Fitting a nanobody to a charged surface of TsaE

How does a binder grip a surface where charged side chains lie beside hydrophobic ones? Covering a ring or a hydrocarbon chain is usually favourable, but taking a carboxylate out of water is costly unless it gains a partner. This is the problem posed by our site on TsaE, a tRNA threonylcarbamoyladenosine biosynthesis protein from Campylobacterota. All structures and effects on binding here are computed predictions, not laboratory measurements.

The target: MCKEFLLGEDEIEVIISYLKELLENRDCIVILRGDLASGKTTLVKHFVKAIGLDDVVNSPTFSLQVVYGNEIFHYDLYNKTLEEFISLGMLEEFEKSGIHFVEWGSGKLENILNDYGFDVIVLDILKKDDKRLYKIDA

The starting nanobody: EVQLVESGGGVVQPGRSLRLSCAASGFILRKYDMHWVRQAPGKGLEWIGNIRPLGGIDYNPSLKSLVTISRDDSTNTLYLQMNSLRAEDTAIYYCARYNPKNRLFDYWGKGTLVTVSS

A model of the two together, with the target as the first chain:
Amino acid sequence: MCKEFLLGEDEIEVIISYLKELLENRDCIVILRGDLASGKTTLVKHFVKAIGLDDVVNSPTFSLQVVYGNEIFHYDLYNKTLEEFISLGMLEEFEKSGIHFVEWGSGKLENILNDYGFDVIVLDILKKDDKRLYKIDA
Amino acid sequence: EVQLVESGGGVVQPGRSLRLSCAASGFILRKYDMHWVRQAPGKGLEWIGNIRPLGGIDYNPSLKSLVTISRDDSTNTLYLQMNSLRAEDTAIYYCARYNPKNRLFDYWGKGTLVTVSS
Repeated sequence: MCKEFLLGEDEIEVIISYLKELLENRDCIVILRGDLASGKTTLVKHFVKAIGLDDVVNSPTFSLQVVYGNEIFHYDLYNKTLEEFISLGMLEEFEKSGIHFVEWGSGKLENILNDYGFDVIVLDILKKDDKRLYKIDA
Repeated sequence: EVQLVESGGGVVQPGRSLRLSCAASGFILRKYDMHWVRQAPGKGLEWIGNIRPLGGIDYNPSLKSLVTISRDDSTNTLYLQMNSLRAEDTAIYYCARYNPKNRLFDYWGKGTLVTVSS
């Protein structure tokens, strides 16, 4: 199912509410795509807050993974090749129950995950003037 | 059509070993988190363990020393090896397919009966 949301910065809760419903009681990998400063980490921050967690959300640029509430897993592949990510054993982390947000996940990663039967959603964030376009391919 | 068929059950003496099979058709077994579950007479379901698409395996801690789960991708078959069988291991053994979209088992086999009796 393809969905698009054109939202201002003060309307992010619209997409967050949609994601809460879409991801409820589900093991899923959400690949977040968009240029630098497109809002990928901000989306994760709002989602974590919306499900009742008080964790401080930052991009895990210098760590392999950050976990919130034992149920939300957060990854950033900006500074890692896919080969490096796999060699560190991180692919196996996707088998853990919960929601996995992957910033900068490539089409190659998407293909590998689909080949292993993972439930994958791709969310593109595009900056449009003073708004953002969220495109979800679920 | 998705189908799971367990086999290899029967009557076996205490202390012996037994290997159960779960033949899968209608889907690629390796792409799913697959589980073994058993039900002893008059008891509820007891989880035995699972094998995930990438090969990670978890076991019920109370059974970990007695069982081994494996998978043969070329024959689309899941296995449960059981060792040092005891009378309390008498049960119907099922394989089940996990659905990550709702965190439920969406397909089960009909089960295979194992009776441990002297």

Numbering is sequential along each chain and follows no antibody scheme. At the start, the binder's CDR1 loop rests on target Y116 and G117. CDR2 meets the helical residues L91, E92, E95 and Y116, along with F118, while CDR3 reaches the target's loops at N25, R26, D27 and D119. Each step alters the incumbent, the best design so far, and is judged against it.

1. Q: Would you expect K101->R to push affinity up or down? A: Neither direction, the prediction suggests, so the incumbent stays. In CDR3, both lysine and arginine lie against target D119 and form a salt bridge with it, and both sit near the like charge of target R26. The balance of attraction and repulsion appears unchanged.

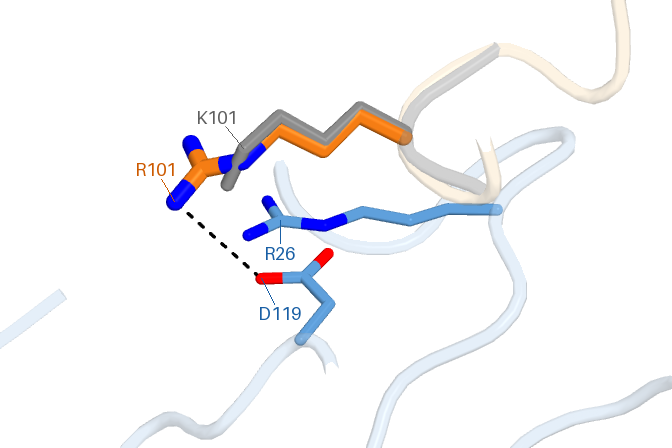
K101->R beside target R26 and D119, with the old side chain gray, the new one orange and target residues blue. Here and below, any dashes link polar atoms that lie close in one sampled model; the discussion ignores those that don't recur across predictions.

2. Q: Is complex formation favoured or disfavoured by R52->G, P53->V and P100->G together? A: Strongly disfavoured in the prediction, and no reliable pose emerges. In the incumbent, R52 pairs with target E95, P53 rests on target Y116, and P100 makes a backbone hydrogen bond with target D27. Losing a charge and two rigid prolines may loosen both CDR2 and CDR3, but this step cannot divide the blame.

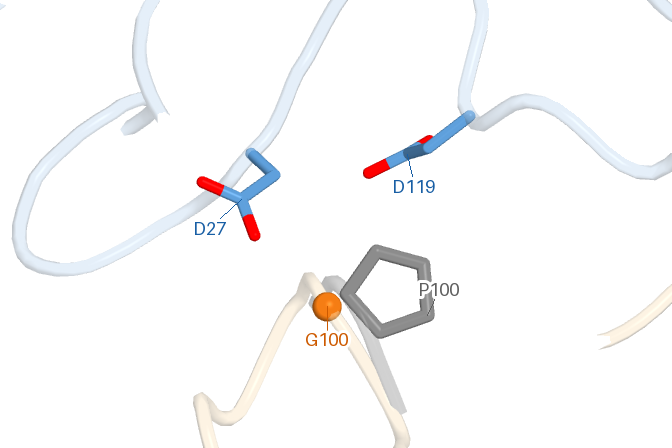
P100->G laid onto the earlier pose, with target D27 and D119.

3. Q: Does R52->G alone disrupt association? A: Yes, predicted association is severely disrupted, and the binder cannot be placed with confidence. Glycine offers neither the arginine's packing against target E95 nor its salt bridge. In this sequence background, that one replacement is enough to undo the modelled complex.

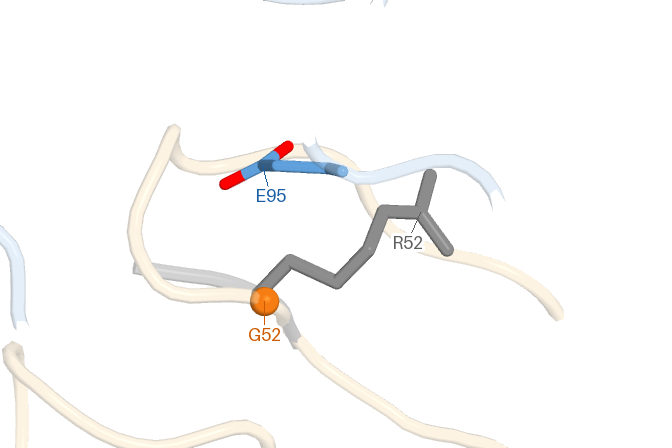
R52->G laid onto the earlier pose, with target E95.

4. Q: Is binding preserved, improved or reduced following P53->Q, L54->F and P100->R? A: Greatly reduced, as modelled, with no dependable pose. The incumbent's L54 nestles among target L91, E92, E95, Y116 and F118. A rigid ring may fit there less well, and removing the prolines may unsettle the loops at target Y116 and D27, though none of these effects is isolated.

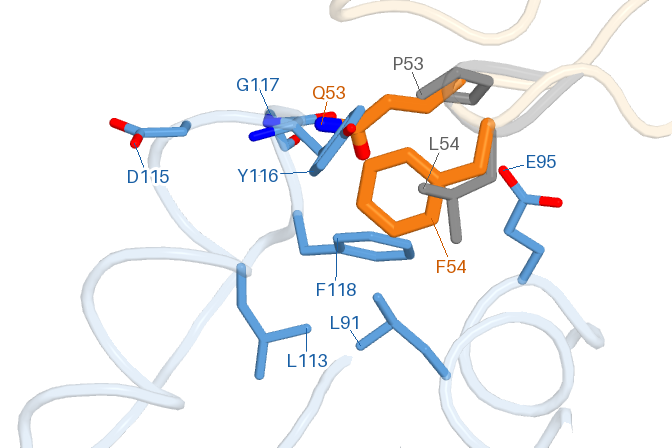
L54->F and P53->Q overlaid on the earlier pose, near target L91, E95, Y116 and F118.

5. Q: Does D33->F strengthen or weaken the complex? A: It strengthens the predicted complex, and this variant becomes the incumbent. The aspartate in CDR1 has no steady partner on the target, whereas phenylalanine lies against target E95. The gain plausibly comes from adding contact surface while removing a negative charge near a glutamate. It comes despite the loss of packing between P53 and target Y116, and between L54 and target F118.

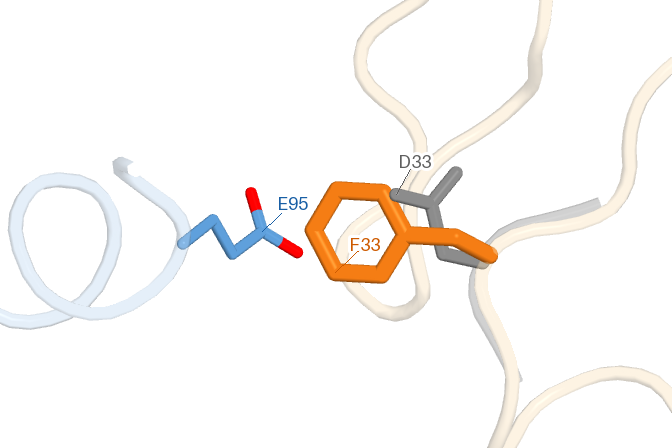
D33->F beside target E95.

6. Q: Does L54->Y raise, lower or preserve binding? A: It lowers predicted binding, so leucine stays. Tyrosine keeps the leucine's contacts and adds target F118. CDR1 also shifts its hold: K31 trades packing on target G117 for a backbone hydrogen bond, Y32 meets G117, F33 meets F118, and R30 leaves target Y116. These contacts do not explain the decline, and they show that touching more of the target need not help.

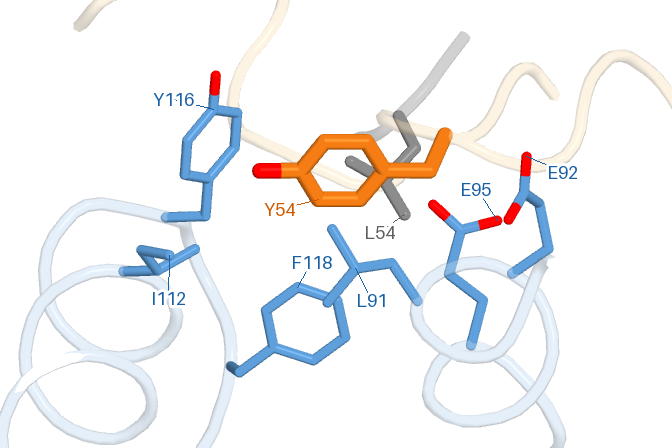
L54->Y among target L91, E92, E95, I112, Y116 and F118.

7. Q: In your view, do R52->N, K101->S and R103->E push affinity up or down? A: Far down, by prediction, leaving no trustworthy pose. The original residues form salt bridges with target E95, D119 and D27, respectively. All those positive charges go, and the new glutamate would face D27, so lost charge complementarity is the likely collective cause.

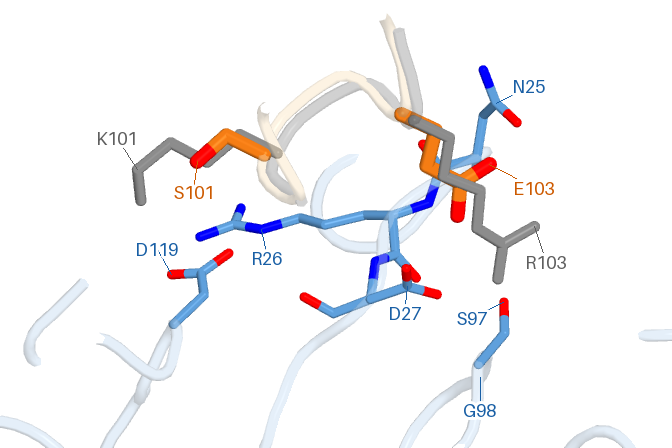
R103->E and K101->S laid onto the earlier pose, near target N25, R26, D27 and D119.

8. Q: Is complex formation favoured or disfavoured by N102->I? A: Disfavoured in the calculation. This CDR3 position hydrogen bonds to target N25 through its backbone, and isoleucine keeps that bond, so the contacts give no reason. Perhaps a branched, hydrophobic side chain suits the loop's shape or polar surroundings less well.

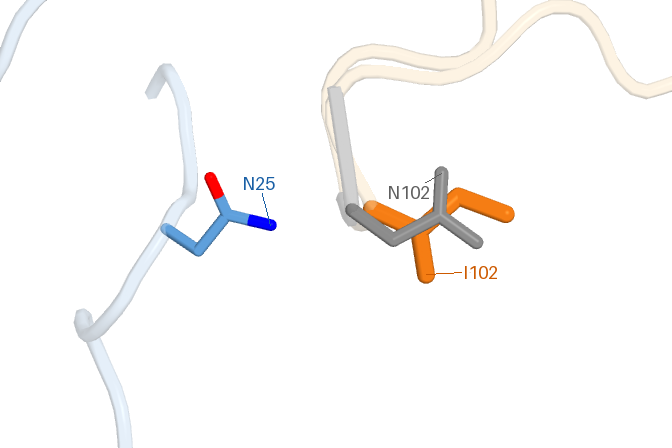
N102->I beside target N25.

9. Q: Do F33->N and R103->Q disrupt association? A: Yes, association is predicted to suffer. N33 loses the ring's contact with target E95. Q103 still lies along target N25, R26 and D27, but gives D27 a neutral hydrogen bond in place of a salt bridge and no longer bonds to the R26 backbone. The binder's N102 also loses its bond to N25. Either replacement could account for the drop.

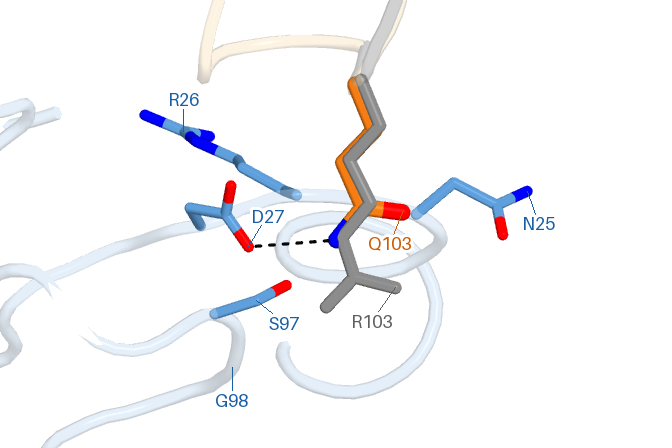
R103->Q with target N25, R26, D27, S97 and G98.

10. Q: Is binding preserved, improved or reduced following F33->V and R103->K? A: Reduced, according to the prediction. Valine makes no lasting contact with target E95. Lysine keeps the salt bridge to target D27 but swaps the hydrogen bond with the R26 backbone for one with target S97, while the binder's P53 regains target Y116. Keeping the charge is not enough here, although the cost may lie at either position.

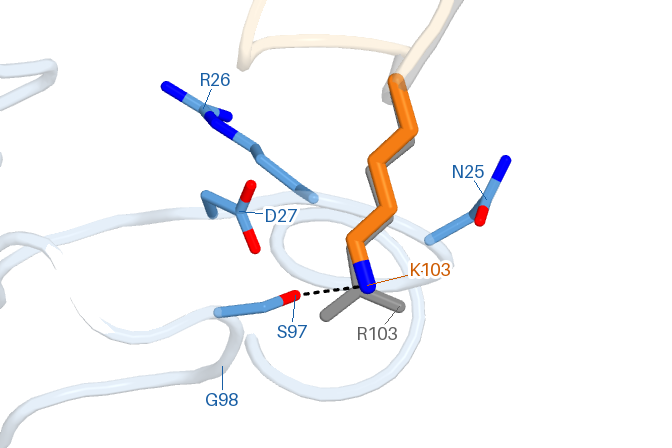
R103->K with target N25, R26, D27, S97 and G98.

11. Q: Do F33->D, R52->G and K101->R strengthen or weaken the complex? A: They greatly weaken the modelled complex, and its pose becomes uncertain. K101->R is neutral in step 1, so suspicion falls on the other two. They recreate the situation in step 3, with neither ring nor arginine against target E95 and an aspartate probably nearby.

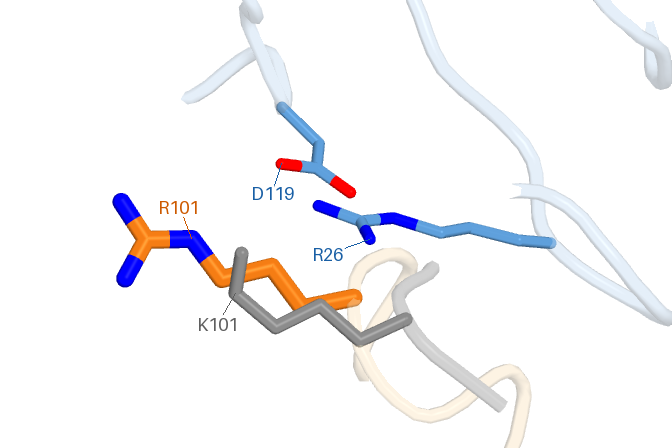
K101->R overlaid on the earlier pose, with target R26 and D119.

12. Q: Do K31->R and R52->G raise, lower or preserve binding? A: They raise predicted binding, and both enter the incumbent. K31 lies against target D115, Y116 and G117; R31 keeps the latter two contacts and hydrogen bonds to the backbone of target N114 and D115. G52 only grazes target E95, but P53 now meets target Y116 and F118, and L54 also reaches F118. Unlike steps 3 and 11, this step has F33 covering E95, which may make glycine tolerable. Neither replacement can be given sole credit.

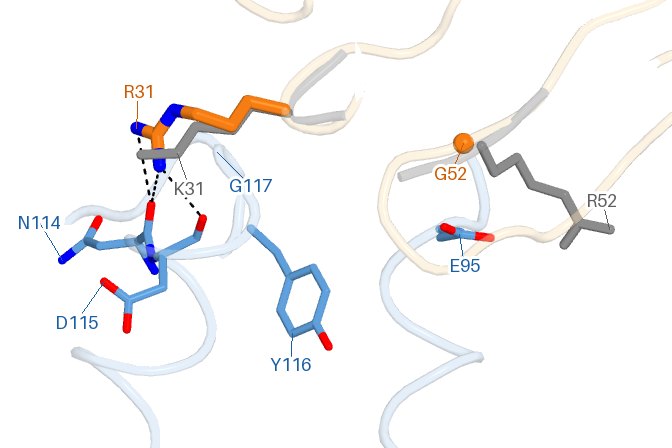
K31->R and R52->G with target E95, N114, D115, Y116 and G117.

13. Q: Would you say G52->R, P53->L and I57->T push affinity up or down? A: Up, as computed, and all three are carried forward. R52 restores the salt bridge to target E95. Where proline rests on target E95, Y116 and F118, L53 covers G117 and F118 and bonds to E95 through its backbone, plausibly using the amide hydrogen that proline lacks. Position 57 has no steady target contact before or after. Meanwhile R30 leaves target Y116, L54 leaves F118, and the binder's G56 loses its backbone bond to E95. The gain belongs to the set as a whole.

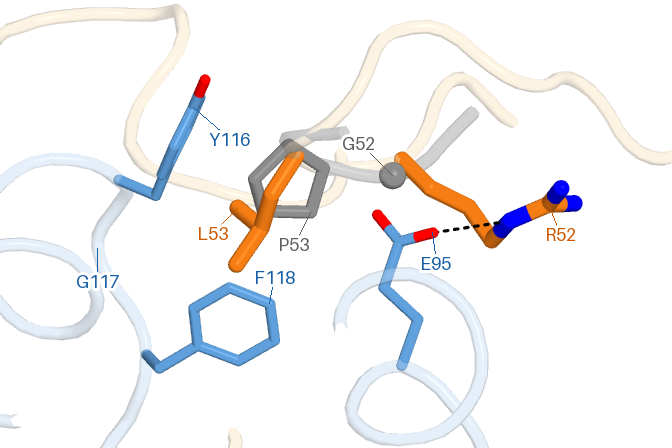
P53->L and G52->R with target E95, Y116, G117 and F118.

14. Q: Is complex formation favoured or disfavoured by K101->T and R103->N? A: Heavily disfavoured in the prediction, with no well-defined pose. These short, neutral side chains cannot reproduce the salt bridges to target D119 and D27. CDR1 and CDR2 are unaltered, yet they apparently cannot make up for the loss in CDR3.

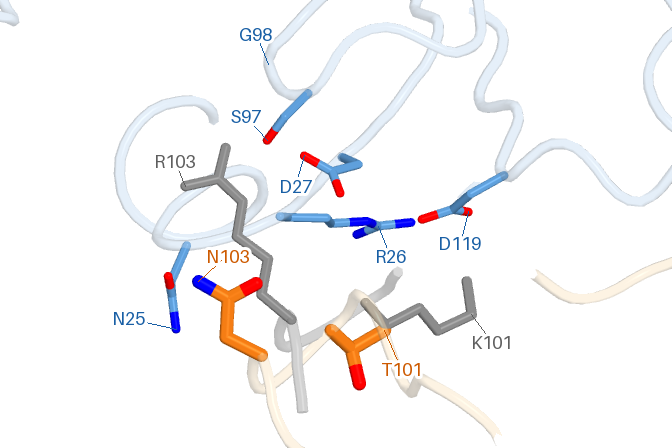
K101->T and R103->N laid onto the earlier pose, near target N25, R26, D27 and D119.

15. Q: Do F33->L and R103->Y disrupt association? A: Yes, modelled association is badly disrupted, and no convincing pose remains. Leucine replaces the flat ring lying on target E95, and tyrosine has no positive charge for target D27. Two separate parts of the interface are probably weakened at once.

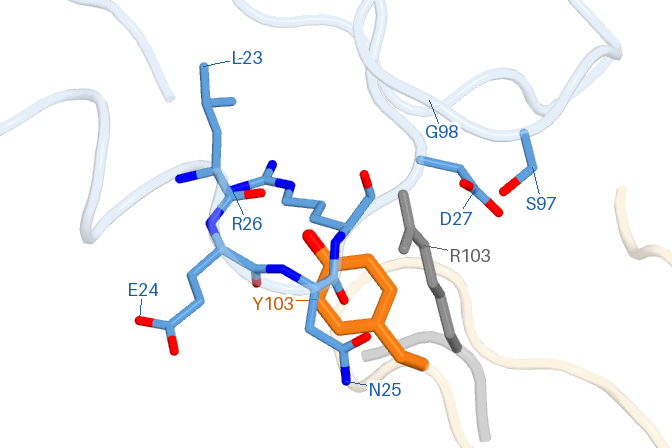
R103->Y overlaid on the earlier pose, near target N25, R26, D27 and S97.

16. Q: Is binding preserved, improved or reduced following L54->I and P100->H? A: Reduced, the calculation says. I54 retains the leucine's contacts and adds target F118. H100 keeps the backbone bond to target D27, but leans on D27 where proline leans on target D119. Little contact is lost, so the cause may be altered branching at 54 or lost rigidity at 100.

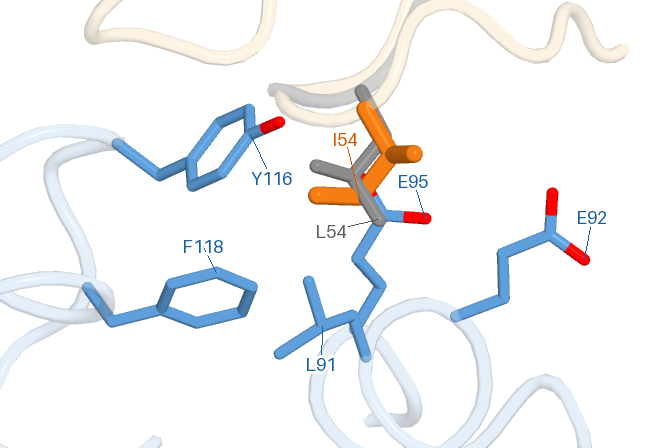
L54->I among target L91, E92, E95, Y116 and F118.

17. Q: Does L54->M strengthen or weaken the complex? A: It is predicted to do neither, and the incumbent stands. Methionine covers target L91, E92, E95 and Y116 as leucine does, keeps the backbone bond to E95 and adds target F118. Its flexible chain may adapt to this patch more readily than the tyrosine ring of step 6.

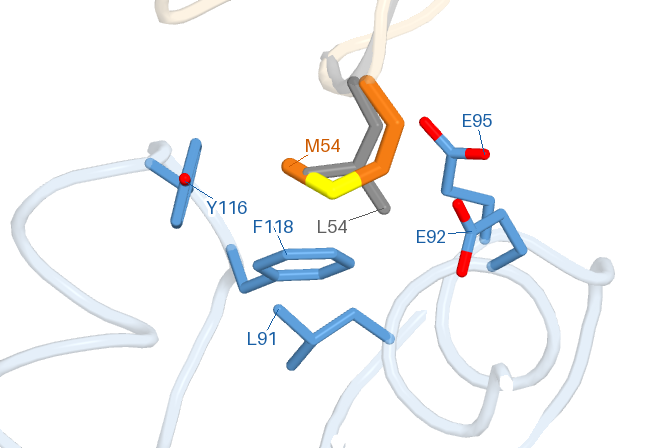
L54->M among target L91, E92, E95, Y116 and F118.

The best design overall is that of step 13. It differs from the start by K31->R, D33->F, P53->L and I57->T, has a confidently modelled interface, and is predicted to bind far better than the starting nanobody.

Its sequence: EVQLVESGGGVVQPGRSLRLSCAASGFILRRYFMHWVRQAPGKGLEWIGNIRLLGGTDYNPSLKSLVTISRDDSTNTLYLQMNSLRAEDTAIYYCARYNPKNRLFDYWGKGTLVTVSS

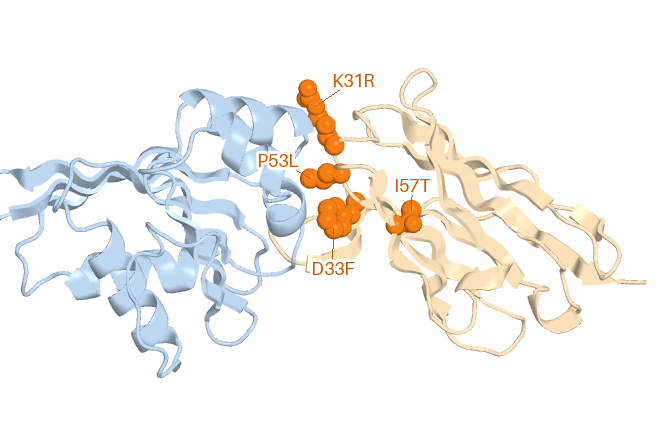
The whole final complex, with the target pale blue, the binder pale orange and side chains that differ from the start as orange spheres.

What, then, does this target want? The predictions favour a positive partner for each of three target carboxylates: R52 for E95, R103 for D27, and lysine or arginine at 101 for D119. They also favour nonpolar packing around E95, with phenylalanine at binder position 33 and leucine or methionine at 54. R31, bonding to the target backbone, and L53, covering target G117 and F118, belong to the preferred design, though each is tested only alongside other replacements. In CDR3, the preferred design keeps Y98, P100 and N102, which hydrogen bond to the target's N25 to D27 loop.

The predictions disfavour aspartate at 33, tyrosine at 54 and isoleucine at 102, and strongly disfavour removing both positive charges at 101 and 103. Glycine at 52 is tolerated only in the variant carrying F33 and R31, so a replacement has to be judged together with its neighbours.